# Fitting an antibody to the basic face of an acylphosphatase

The antibody studied here covers a patch of loops, strand edges and the start of a helix on an acylphosphatase from a Candidatus Beckwithbacteria bacterium. Positively charged arginines on this surface alternate with exposed hydrophobic side chains and glycine-rich backbone. All structures and binding changes described here come from a computer model's assessment of each variant, and none is measured.

Target sequence: MKKHLNITITGRVQGVGFRFFVKSLATKFNLSGFVKNQINGSVYLEIEGDTPNIEEFLVKIKQGPRNAKVQDFKIEEVKIKNFASFEILR

Starting heavy and light variable domains: VH: QVQLVQSGAEVKKPGASVKVSCRASGYNFTKYQMHWVRQAPGQGLEWMGWSNPLNGFTNYTQKFQGRVTLTTDTSINTAYMELSRLRPDDTAVYYCARPARISGTTATLGPWGQGTLVTVSS VL: QSVLTQPPSASGSPGQSVTISCTGTSNDVELFDFISWYQHHPGKAPKLMIYEDSKRPSGVPDRFSGSKSGNTASLTVSGLQAEDEADYYCNSEDENDRWVFGGGTKLTVL

Here is the predicted structure of the unmutated complex.
Amino acid sequence: MKKHLNITITGRVQGVGFRFFVKSLATKFNLSGFVKNQINGSVYLEIEGDTPNIEEFLVKIKQGPRNAKVQDFKIEEVKIKNFASFEILR
Amino acid sequence: QVQLVQSGAEVKKPGASVKVSCRASGYNFTKYQMHWVRQAPGQGLEWMGWSNPLNGFTNYTQKFQGRVTLTTDTSINTAYMELSRLRPDDTAVYYCARPARISGTTATLGPWGQGTLVTVSS
Amino acid sequence: QSVLTQPPSASGSPGQSVTISCTGTSNDVELFDFISWYQHHPGKAPKLMIYEDSKRPSGVPDRFSGSKSGNTASLTVSGLQAEDEADYYCNSEDENDRWVFGGGTKLTVL
């Protein structure tokens, strides 16, 4: 069963390798979508794939990479868009 | 019209510090990071770092960590680059630049400031 | 030291085409999803020529084109004109949101 989640992450999350951390995890869990830095200092991503893989992914990204400090984590479920791959955007 | 106007040329001795200003106009200053890039004579462009006027966070290249400080003053829409413990090989033109506004992205640089020549010599 | 490698120079005659390569190293930084290209004439600010690998900003002539395959990006300048004589830089980001410029290519119009 596939899901699509829109996720916004706030805190000290830019300049700490967050986008590459997310891409690494998305590849590991066979998920598609994208991640980008937002001008307001947040990281925004859309992730799509099988529910169990998304659940494992979420556990990891809530921790963030070593130098990050995650303050807030906003999740919204929306319709499947059928992304072909996972990309880092700006 | 968006403009970035930098402070004038500086001549410094080795061991001193320099602080270059970049005054922004024509856009909402806190909406965009400010980047700093330099070019030494006969060399390529070298990215130094960015500052985020909204929250004060910075990101510096490893080479300049510990010597560069990027700050902003939102009351006068101005970004600053301070480089300490200057050496002759810090002689360069220093540019400020804002992320470009292109349909669907801010992932590139422009507009740029006019550049500030900093000369370090004894 | 740059992690994006460009040839130090390129040249062509008016009306010809020149291609400038930009190759990521495998050690610390690989080419990521998007590459930008900047033109830099001495005494002026750099100008964005290509973004997102192959897109042109408004006002950039269509004789400038970009492409990327694997770990190598290319800027092609066709219909070469004297005003194209400049330095050209590729640019991307590394894994820590640090920006990286290639070493630059001096394009000479013969």
């Amino acid at each position: 069963m596939k899901k699509h989640l829109n996720i916004t992450i706030t805190g000290r999350v830019q300049g700490v390798g967050f986008r590459f951390f997310v891409k690494s995890l998305a590849t590991k869990f066979n998920l598609s979508g994208f991640v980008k830095n937002q001008i307001n200092g947040s990281v925004y991503l859309e992730i799509e794939g099988d529910t169990p893989n998304i659940e494992e992914f979420l556990v990891k990204i809530k921790q963030g990479p070593r130098n990050a400090k995650v303050q807030d984590f906003k999740i919204e479920e929306v319709k499947i868009k059928n992304f072909a791959s996972f990309e880092i955007l700006r | 019209q968006v403009q970035l106007v930098q402070s004038g040329a500086e001549v410094k001795k080795p061991g001193a510090s320099v602080k270059v200003s970049c005054r922004a106009s024509g856009y909402n200053f806190t909406k965009y990071q400010m980047h700093w890039v330099r070019q030494a004579p006969g060399q390529g462009l070298e990215w130094m770092g960015w500052s985020n006027p909204l929250n004060g966070f910075t990101n510096y290249t490893q080479k300049f960590q510990g010597r560069v400080t990027l700050t902003t003053d939102t009351s006068i829409n101005t970004a600053y680059m301070e480089l300490s413990r200057l050496r002759p090989d810090d002689t360069a033109v220093y540019y400020c630049a804002r992320p470009a506004r292109i349909s669907g992205t801010t992932a590139t640089l422009g507009p740029w400031g006019q550049g500030t020549l900093v000369t370090v010599s004894s | 030291q740059s992690v994006l490698t460009q040839p130090p120079s390129a040249s062509g005659s008016p009306g010809q085409s020149v291609t400038i390569s930009c190759t990521g190293t495998s050690n610390d930084v690989e080419l990521f999803d998007f590459i930008s290209w900047y033109q830099h004439h001495p005494g002026k600010a750099p100008k964005l020529m290509i973004y997102e690998d192959s897109k042109r900003p408004s006002g950039v002539p269509d004789r400038f084109s970009g492409s990327k395959s694997g770990n190598t990006a290319s800027l092609t300048v066709s219909g070469l004109q004297a005003e194209d004589e400049a330095d050209y830089y590729c640019n991307s980001e590394d894994e820590n949101d640090r920006w990286v410029f290639g070493g630059g290519t001096k394009l000479t119009v013969l």

Numbering runs sequentially along each chain, without a standard antibody scheme. Antibody residues are labelled heavy or light, and all others belong to the target.

At the start, light Glu93 forms salt bridges with Arg19 and Arg90, while light Asp97 engages Arg19 and the backbone of Gly15. Light Phe32 and light Glu95 rest against Phe20, and light Phe34 against Leu89. Heavy Leu54, heavy Phe57 and heavy Ala107 meet Asn40, Arg12 and Arg90, respectively. Each round is compared with the current lead, the best design up to that point.

## 1. Light Phe34

Tryptophan in place of light Phe34 leaves predicted binding about the same. The phenylalanine, in CDR-L1, lies against Leu89, and the larger indole ring keeps that contact while also reaching Arg90. Either aromatic ring seems to cover the leucine adequately, so an added contact need not be a gain. The starting design remains the current lead.

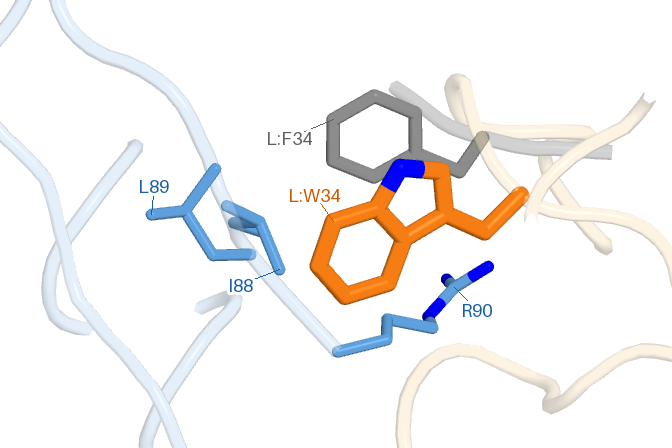
Tryptophan in place of light Phe34 near Ile88, Leu89 and Arg90, with the old side chain gray, the new one orange and target residues blue. Only one of the repeated predictions is pictured each time, with dashes for its possible hydrogen bonds; the discussion ignores those that don't recur across predictions.

## 2. Heavy Thr106 and light Phe32

Leucine in place of heavy Thr106, together with leucine in place of light Phe32, is expected to help. In CDR-H3, the threonine only grazes Arg90, whereas the leucine settles against Ile39, a natural pairing of aliphatic side chains. In CDR-L1, light Leu32 gives up the phenylalanine's contact with Phe20 and finds no regular partner.

Elsewhere, heavy Gln33 gains a hydrogen bond to Gln14, and light Glu30 meets Lys23. Covering Ile39 is a plausible benefit, but the effects of the two substitutions cannot be separated. Both are carried forward.

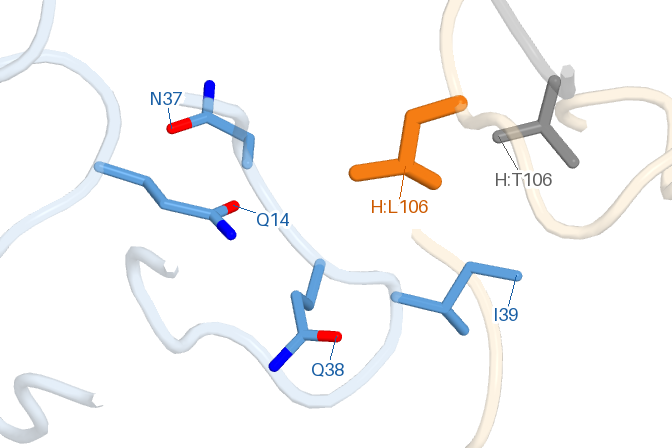
Leucine in place of heavy Thr106, shown with Gln14, Asn37, Gln38 and Ile39.

## 3. Heavy Gly104

With methionine in place of heavy Gly104, the antibody is far less likely to bind, by the model. The glycine has no consistent target contact, yet the variant cannot be placed reliably on the target, so lost contacts offer no explanation. Glycine permits tight turns and close approaches, and CDR-H3 may need one of these here. The glycine stays.

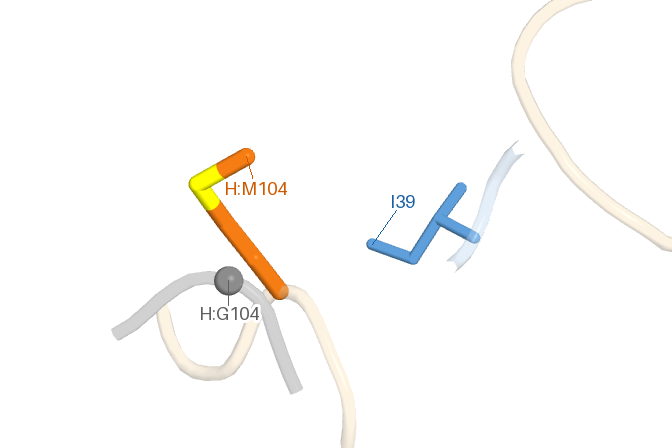
Methionine in place of heavy Gly104, shown with Ile39.

## 4. Light Asp97

Serine in place of light Asp97 is expected to hurt badly. This CDR-L3 aspartate sits against Gly15, hydrogen-bonds to its backbone and forms a salt bridge with Arg19. With serine, the model finds no dependable arrangement of the complex. A hydroxyl can still form hydrogen bonds, but it has less reach and no charge to offer the arginine, which probably matters. The substitution is dropped.

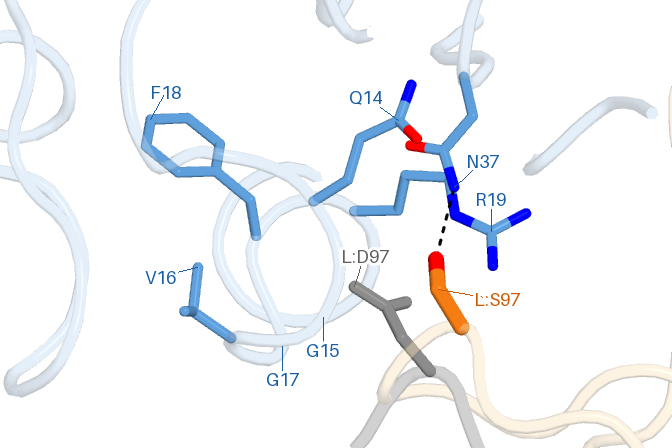
Serine in place of light Asp97, beside the stretch from Gln14 to Arg19 and Asn37.

## 5. Light Asn96

Phenylalanine in place of light Asn96 makes binding more likely, by the model. The asparagine merely brushes Gly15 and Gly17, while the ring lies against Val16 and Gly17. Valine offers a hydrophobic surface and glycine leaves the backbone accessible, so a broad, flat side chain plausibly suits this loop. Although heavy Asn59 loses its contact with Gly15, the variant becomes the current lead.

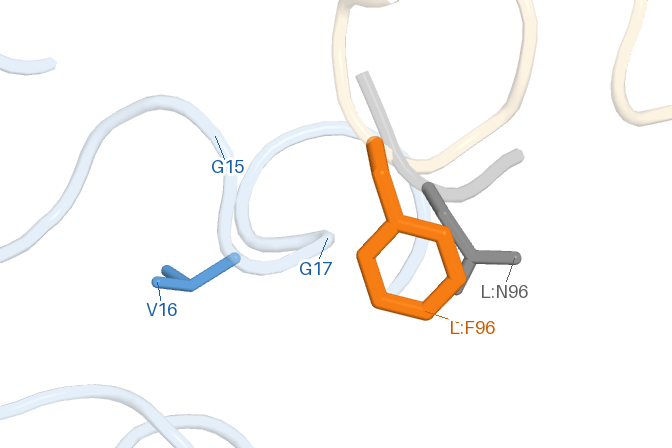
Phenylalanine in place of light Asn96, next to Gly15, Val16 and Gly17.

## 6. Light Asp97

Tyrosine in place of light Asp97 leaves the antibody much less likely to bind, by the model. In the current lead, the aspartate hydrogen-bonds to Asn37 as well as engaging Gly15 and Arg19. The tyrosine variant has no trustworthy binding position. A bulky, neutral ring is presumably a poor substitute for a compact carboxylate among these polar groups, even with an aromatic residue favored next door. Aspartate is retained.

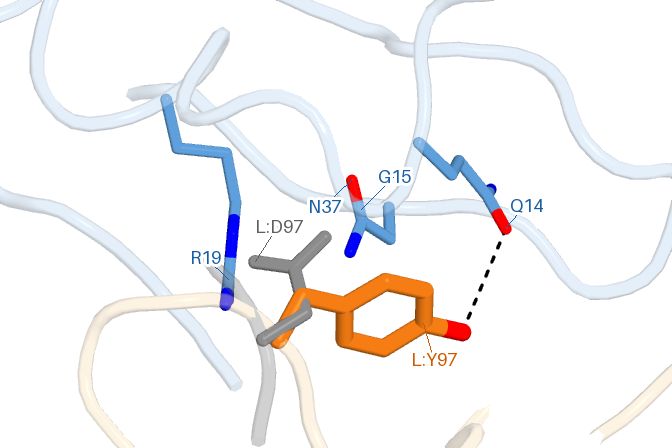
Tyrosine in place of light Asp97, shown with Gln14, Gly15, Arg19 and Asn37.

## 7. Light Asp97

Glutamine in place of light Asp97 is expected to hurt severely. Where aspartate links Gly15, Arg19 and Asn37, the amide leaves the model unsure how the proteins meet. Small, aromatic and amide replacements all remove the negative charge, which suggests that charge is central, though aspartate's exact shape may count too. The current lead is unchanged.

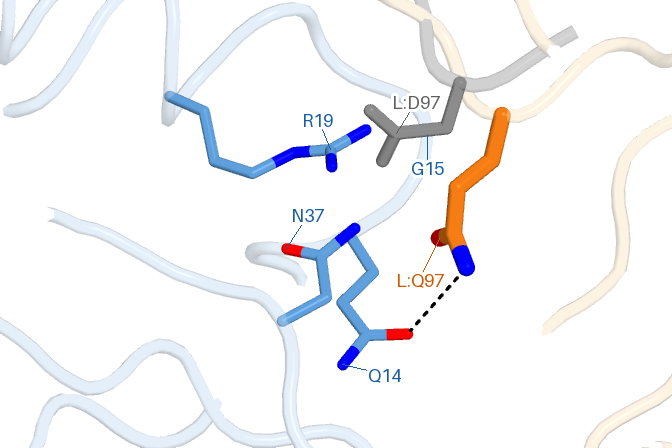
Glutamine in place of light Asp97, shown with Gln14, Gly15, Arg19 and Asn37.

## 8. Light Leu31

The model rates binding less likely with asparagine in place of light Leu31. The leucine, in CDR-L1, leans on Phe20, while the asparagine makes no lasting contact with the target. A polar amide may be less able to supply hydrophobic surface here, whether to the target or to its own loop. Leucine is kept.

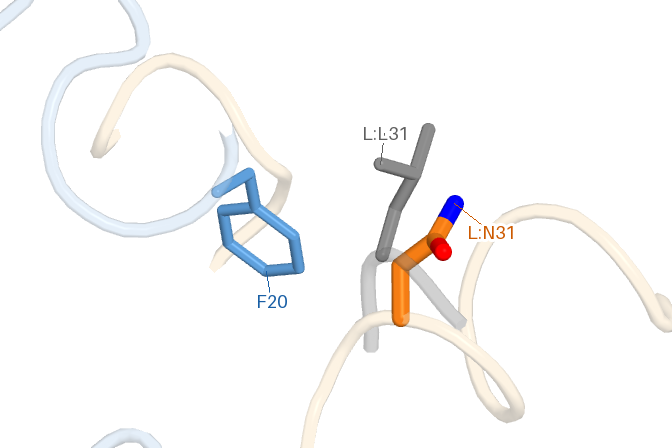
Asparagine in place of light Leu31, shown with Phe20.

## 9. Light Ser92

Phenylalanine in place of light Ser92 is expected to hurt. This CDR-L3 serine has only a glancing contact with Arg90, and the ring has no stable target contact at all. Neighboring light Glu93 also stops resting against Arg90. The added bulk may disturb how the loop presents that glutamate, so a residue at the fringe can still matter. The serine stays.

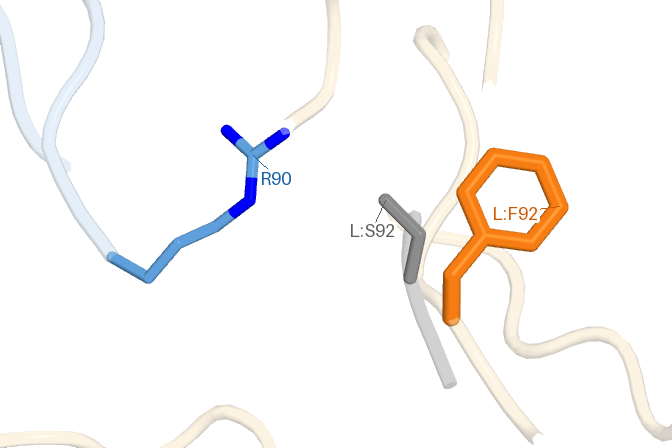
Phenylalanine in place of light Ser92, shown with Arg90.

## 10. Light Leu31

Valine in place of light Leu31 is expected to make little difference. The leucine's contact with Phe20 disappears, and the valine just skims Arg90. Because asparagine and valine both lose Phe20, that loss alone cannot explain round 8. Hydrophobic character may matter more here than any particular partner. The current lead keeps leucine.

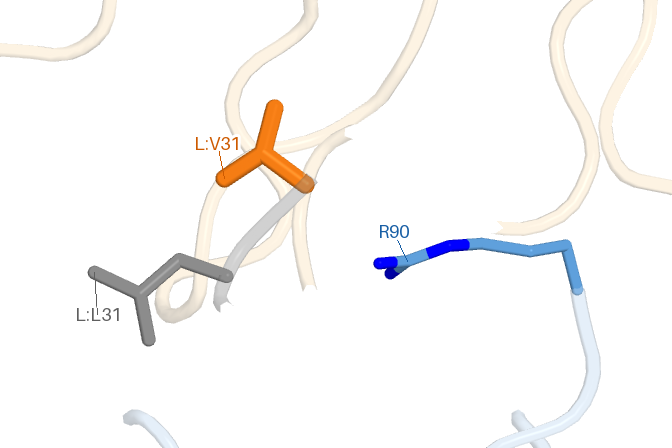
Valine in place of light Leu31 near Arg90, with the old antibody laid onto the new pose.

## 11. Heavy Phe57

With histidine in place of heavy Phe57, the antibody is about as likely to bind, by the model. Both rings lie against Arg12 from CDR-H2. Arginine's flat guanidinium group and long side chain can accommodate various rings, which may be why the added polarity has little effect. Phenylalanine remains.

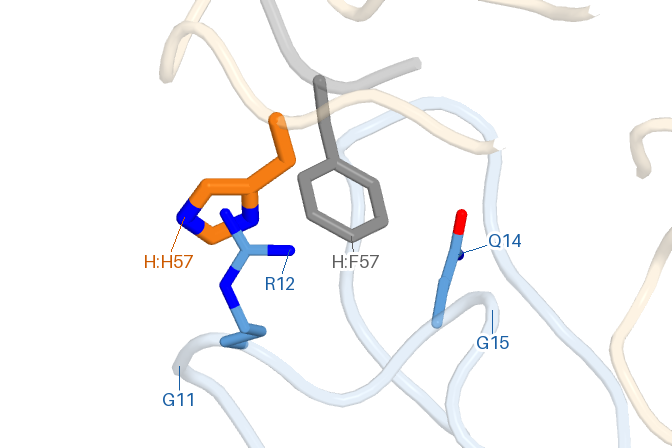
Histidine in place of heavy Phe57, shown with Gly11, Arg12, Gln14 and Gly15.

## 12. Light Ser92

Proline in place of light Ser92 makes binding less likely, by the model. Both residues touch Arg90 only lightly, so the contacts do not explain the decline. Proline restricts the backbone and removes both its amide hydrogen and serine's hydroxyl. As with phenylalanine, the cost may lie in the shape of CDR-L3, and the substitution is not kept.

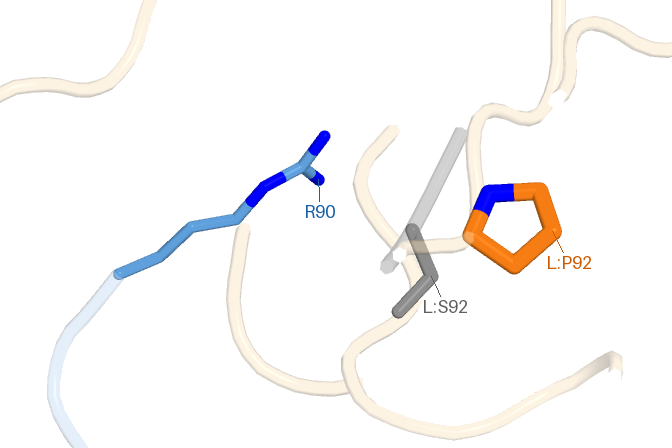
Proline in place of light Ser92, shown with Arg90.

## 13. Heavy Arg101

Glutamate in place of heavy Arg101 is expected to help. The arginine, in CDR-H3, has no persistent target contact, and the glutamate only brushes Ile39. Across the interface, however, light Leu32 gains contacts with Phe20 and Ile88. Reversing the charge may ease repulsion from this basic surface and let the antibody seat better, even without a new salt bridge. This variant takes over as the current lead.

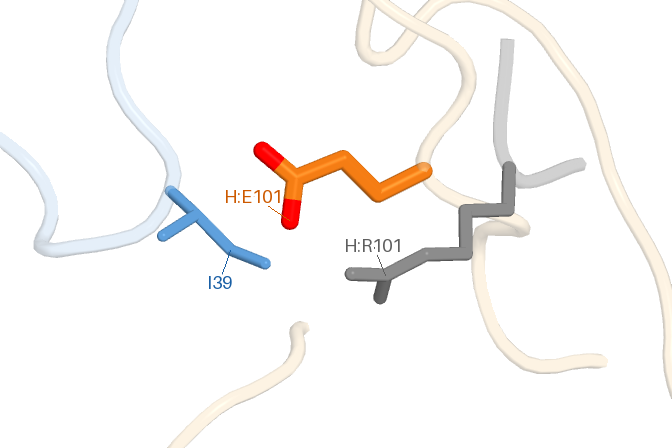
Glutamate in place of heavy Arg101, shown with Ile39.

## 14. Light Leu32 and light Phe96

Phenylalanine in place of light Leu32, combined with leucine in place of light Phe96, is expected to hurt greatly. Light Leu32 nestles among Phe20, Ile88 and Arg90, but the restored phenylalanine holds none of them. Light Leu96 keeps Val16 and loses the ring's contact with Gly17. Heavy Phe57 gains a contact with Gly11, evidently too little to compensate.

Both sites stay hydrophobic, which points to shape as the difficulty, although neither substitution can be blamed alone. Neither is adopted.

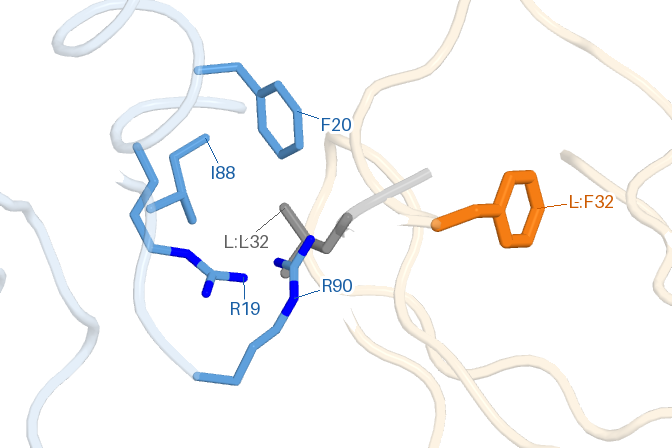
Phenylalanine in place of light Leu32, shown with Arg19, Phe20, Ile88 and Arg90.

## 15. Heavy Thr105 and heavy Ala107

Leucine in place of heavy Thr105 and valine in place of heavy Ala107 together make the antibody more likely to bind, by the model. The threonine's hydrogen bond to the Arg90 backbone gives way to a faint leucine contact with that residue. Valine, like alanine, sits against Arg90, while light Phe34 loses its contact there.

The larger aliphatic groups may fit around the arginine better or steady CDR-H3, but the contacts show no clear gain, and neither substitution is tested alone. Both are kept.

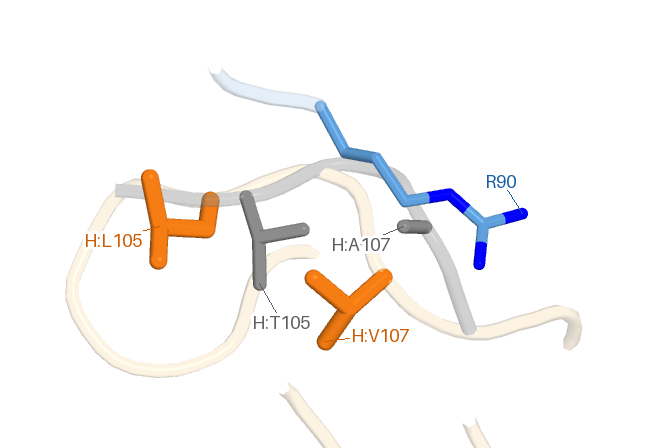
Leucine in place of heavy Thr105 and valine in place of heavy Ala107, shown with Arg90.

## The resulting antibody

The design from round 15 is the best overall. It carries heavy Glu101, Leu105, Leu106 and Val107, with light Leu32 and Phe96. By the model, it is far more likely to bind than the starting antibody, and its interface is predicted with confidence.

Final sequences: VH: QVQLVQSGAEVKKPGASVKVSCRASGYNFTKYQMHWVRQAPGQGLEWMGWSNPLNGFTNYTQKFQGRVTLTTDTSINTAYMELSRLRPDDTAVYYCARPAEISGLLVTLGPWGQGTLVTVSS VL: QSVLTQPPSASGSPGQSVTISCTGTSNDVELLDFISWYQHHPGKAPKLMIYEDSKRPSGVPDRFSGSKSGNTASLTVSGLQAEDEADYYCNSEDEFDRWVFGGGTKLTVL

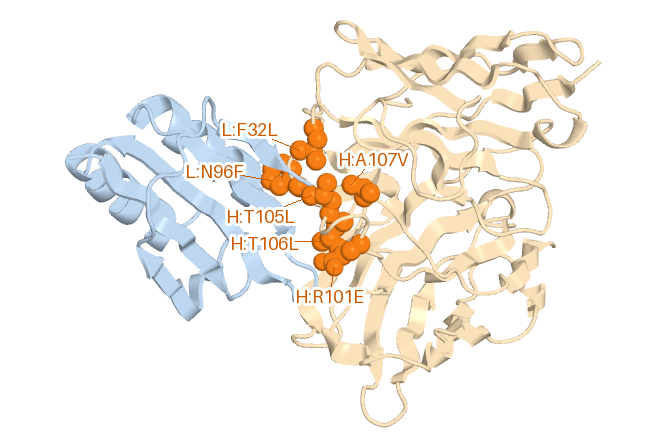
The whole final complex, with the target pale blue, the antibody pale orange and side chains that differ from the start as orange spheres.

## What this target wants from a binder

The predictions favor acidic and polar partners for Arg19 and Arg90. Light Asp97 has the strongest support, joining Arg19 to contacts with Gly15 and Asn37. Light Glu93 bridges both arginines, and light Ser36 and light Asn91 hydrogen-bond to Arg90, though these positions are not varied. Glutamate is also preferred to arginine at heavy 101.

Around this polar core, the model favors well-fitted hydrophobic side chains: light Phe96 over Val16 and Gly17, and a ring at light 34 against Leu89. Light Leu32 between Phe20 and Ile88, heavy Leu106 on Ile39, and heavy Leu105 and Val107 near Arg90 have support only from paired substitutions. Heavy 57 accepts phenylalanine or histidine against Arg12, and light 31 accepts leucine or valine.

The predictions argue against neutral replacements for light Asp97, a polar amide at light 31, and bulk or proline at light 92. They also favor leaving glycine at heavy 104, whose backbone hydrogen-bonds to Lys36 in the final complex.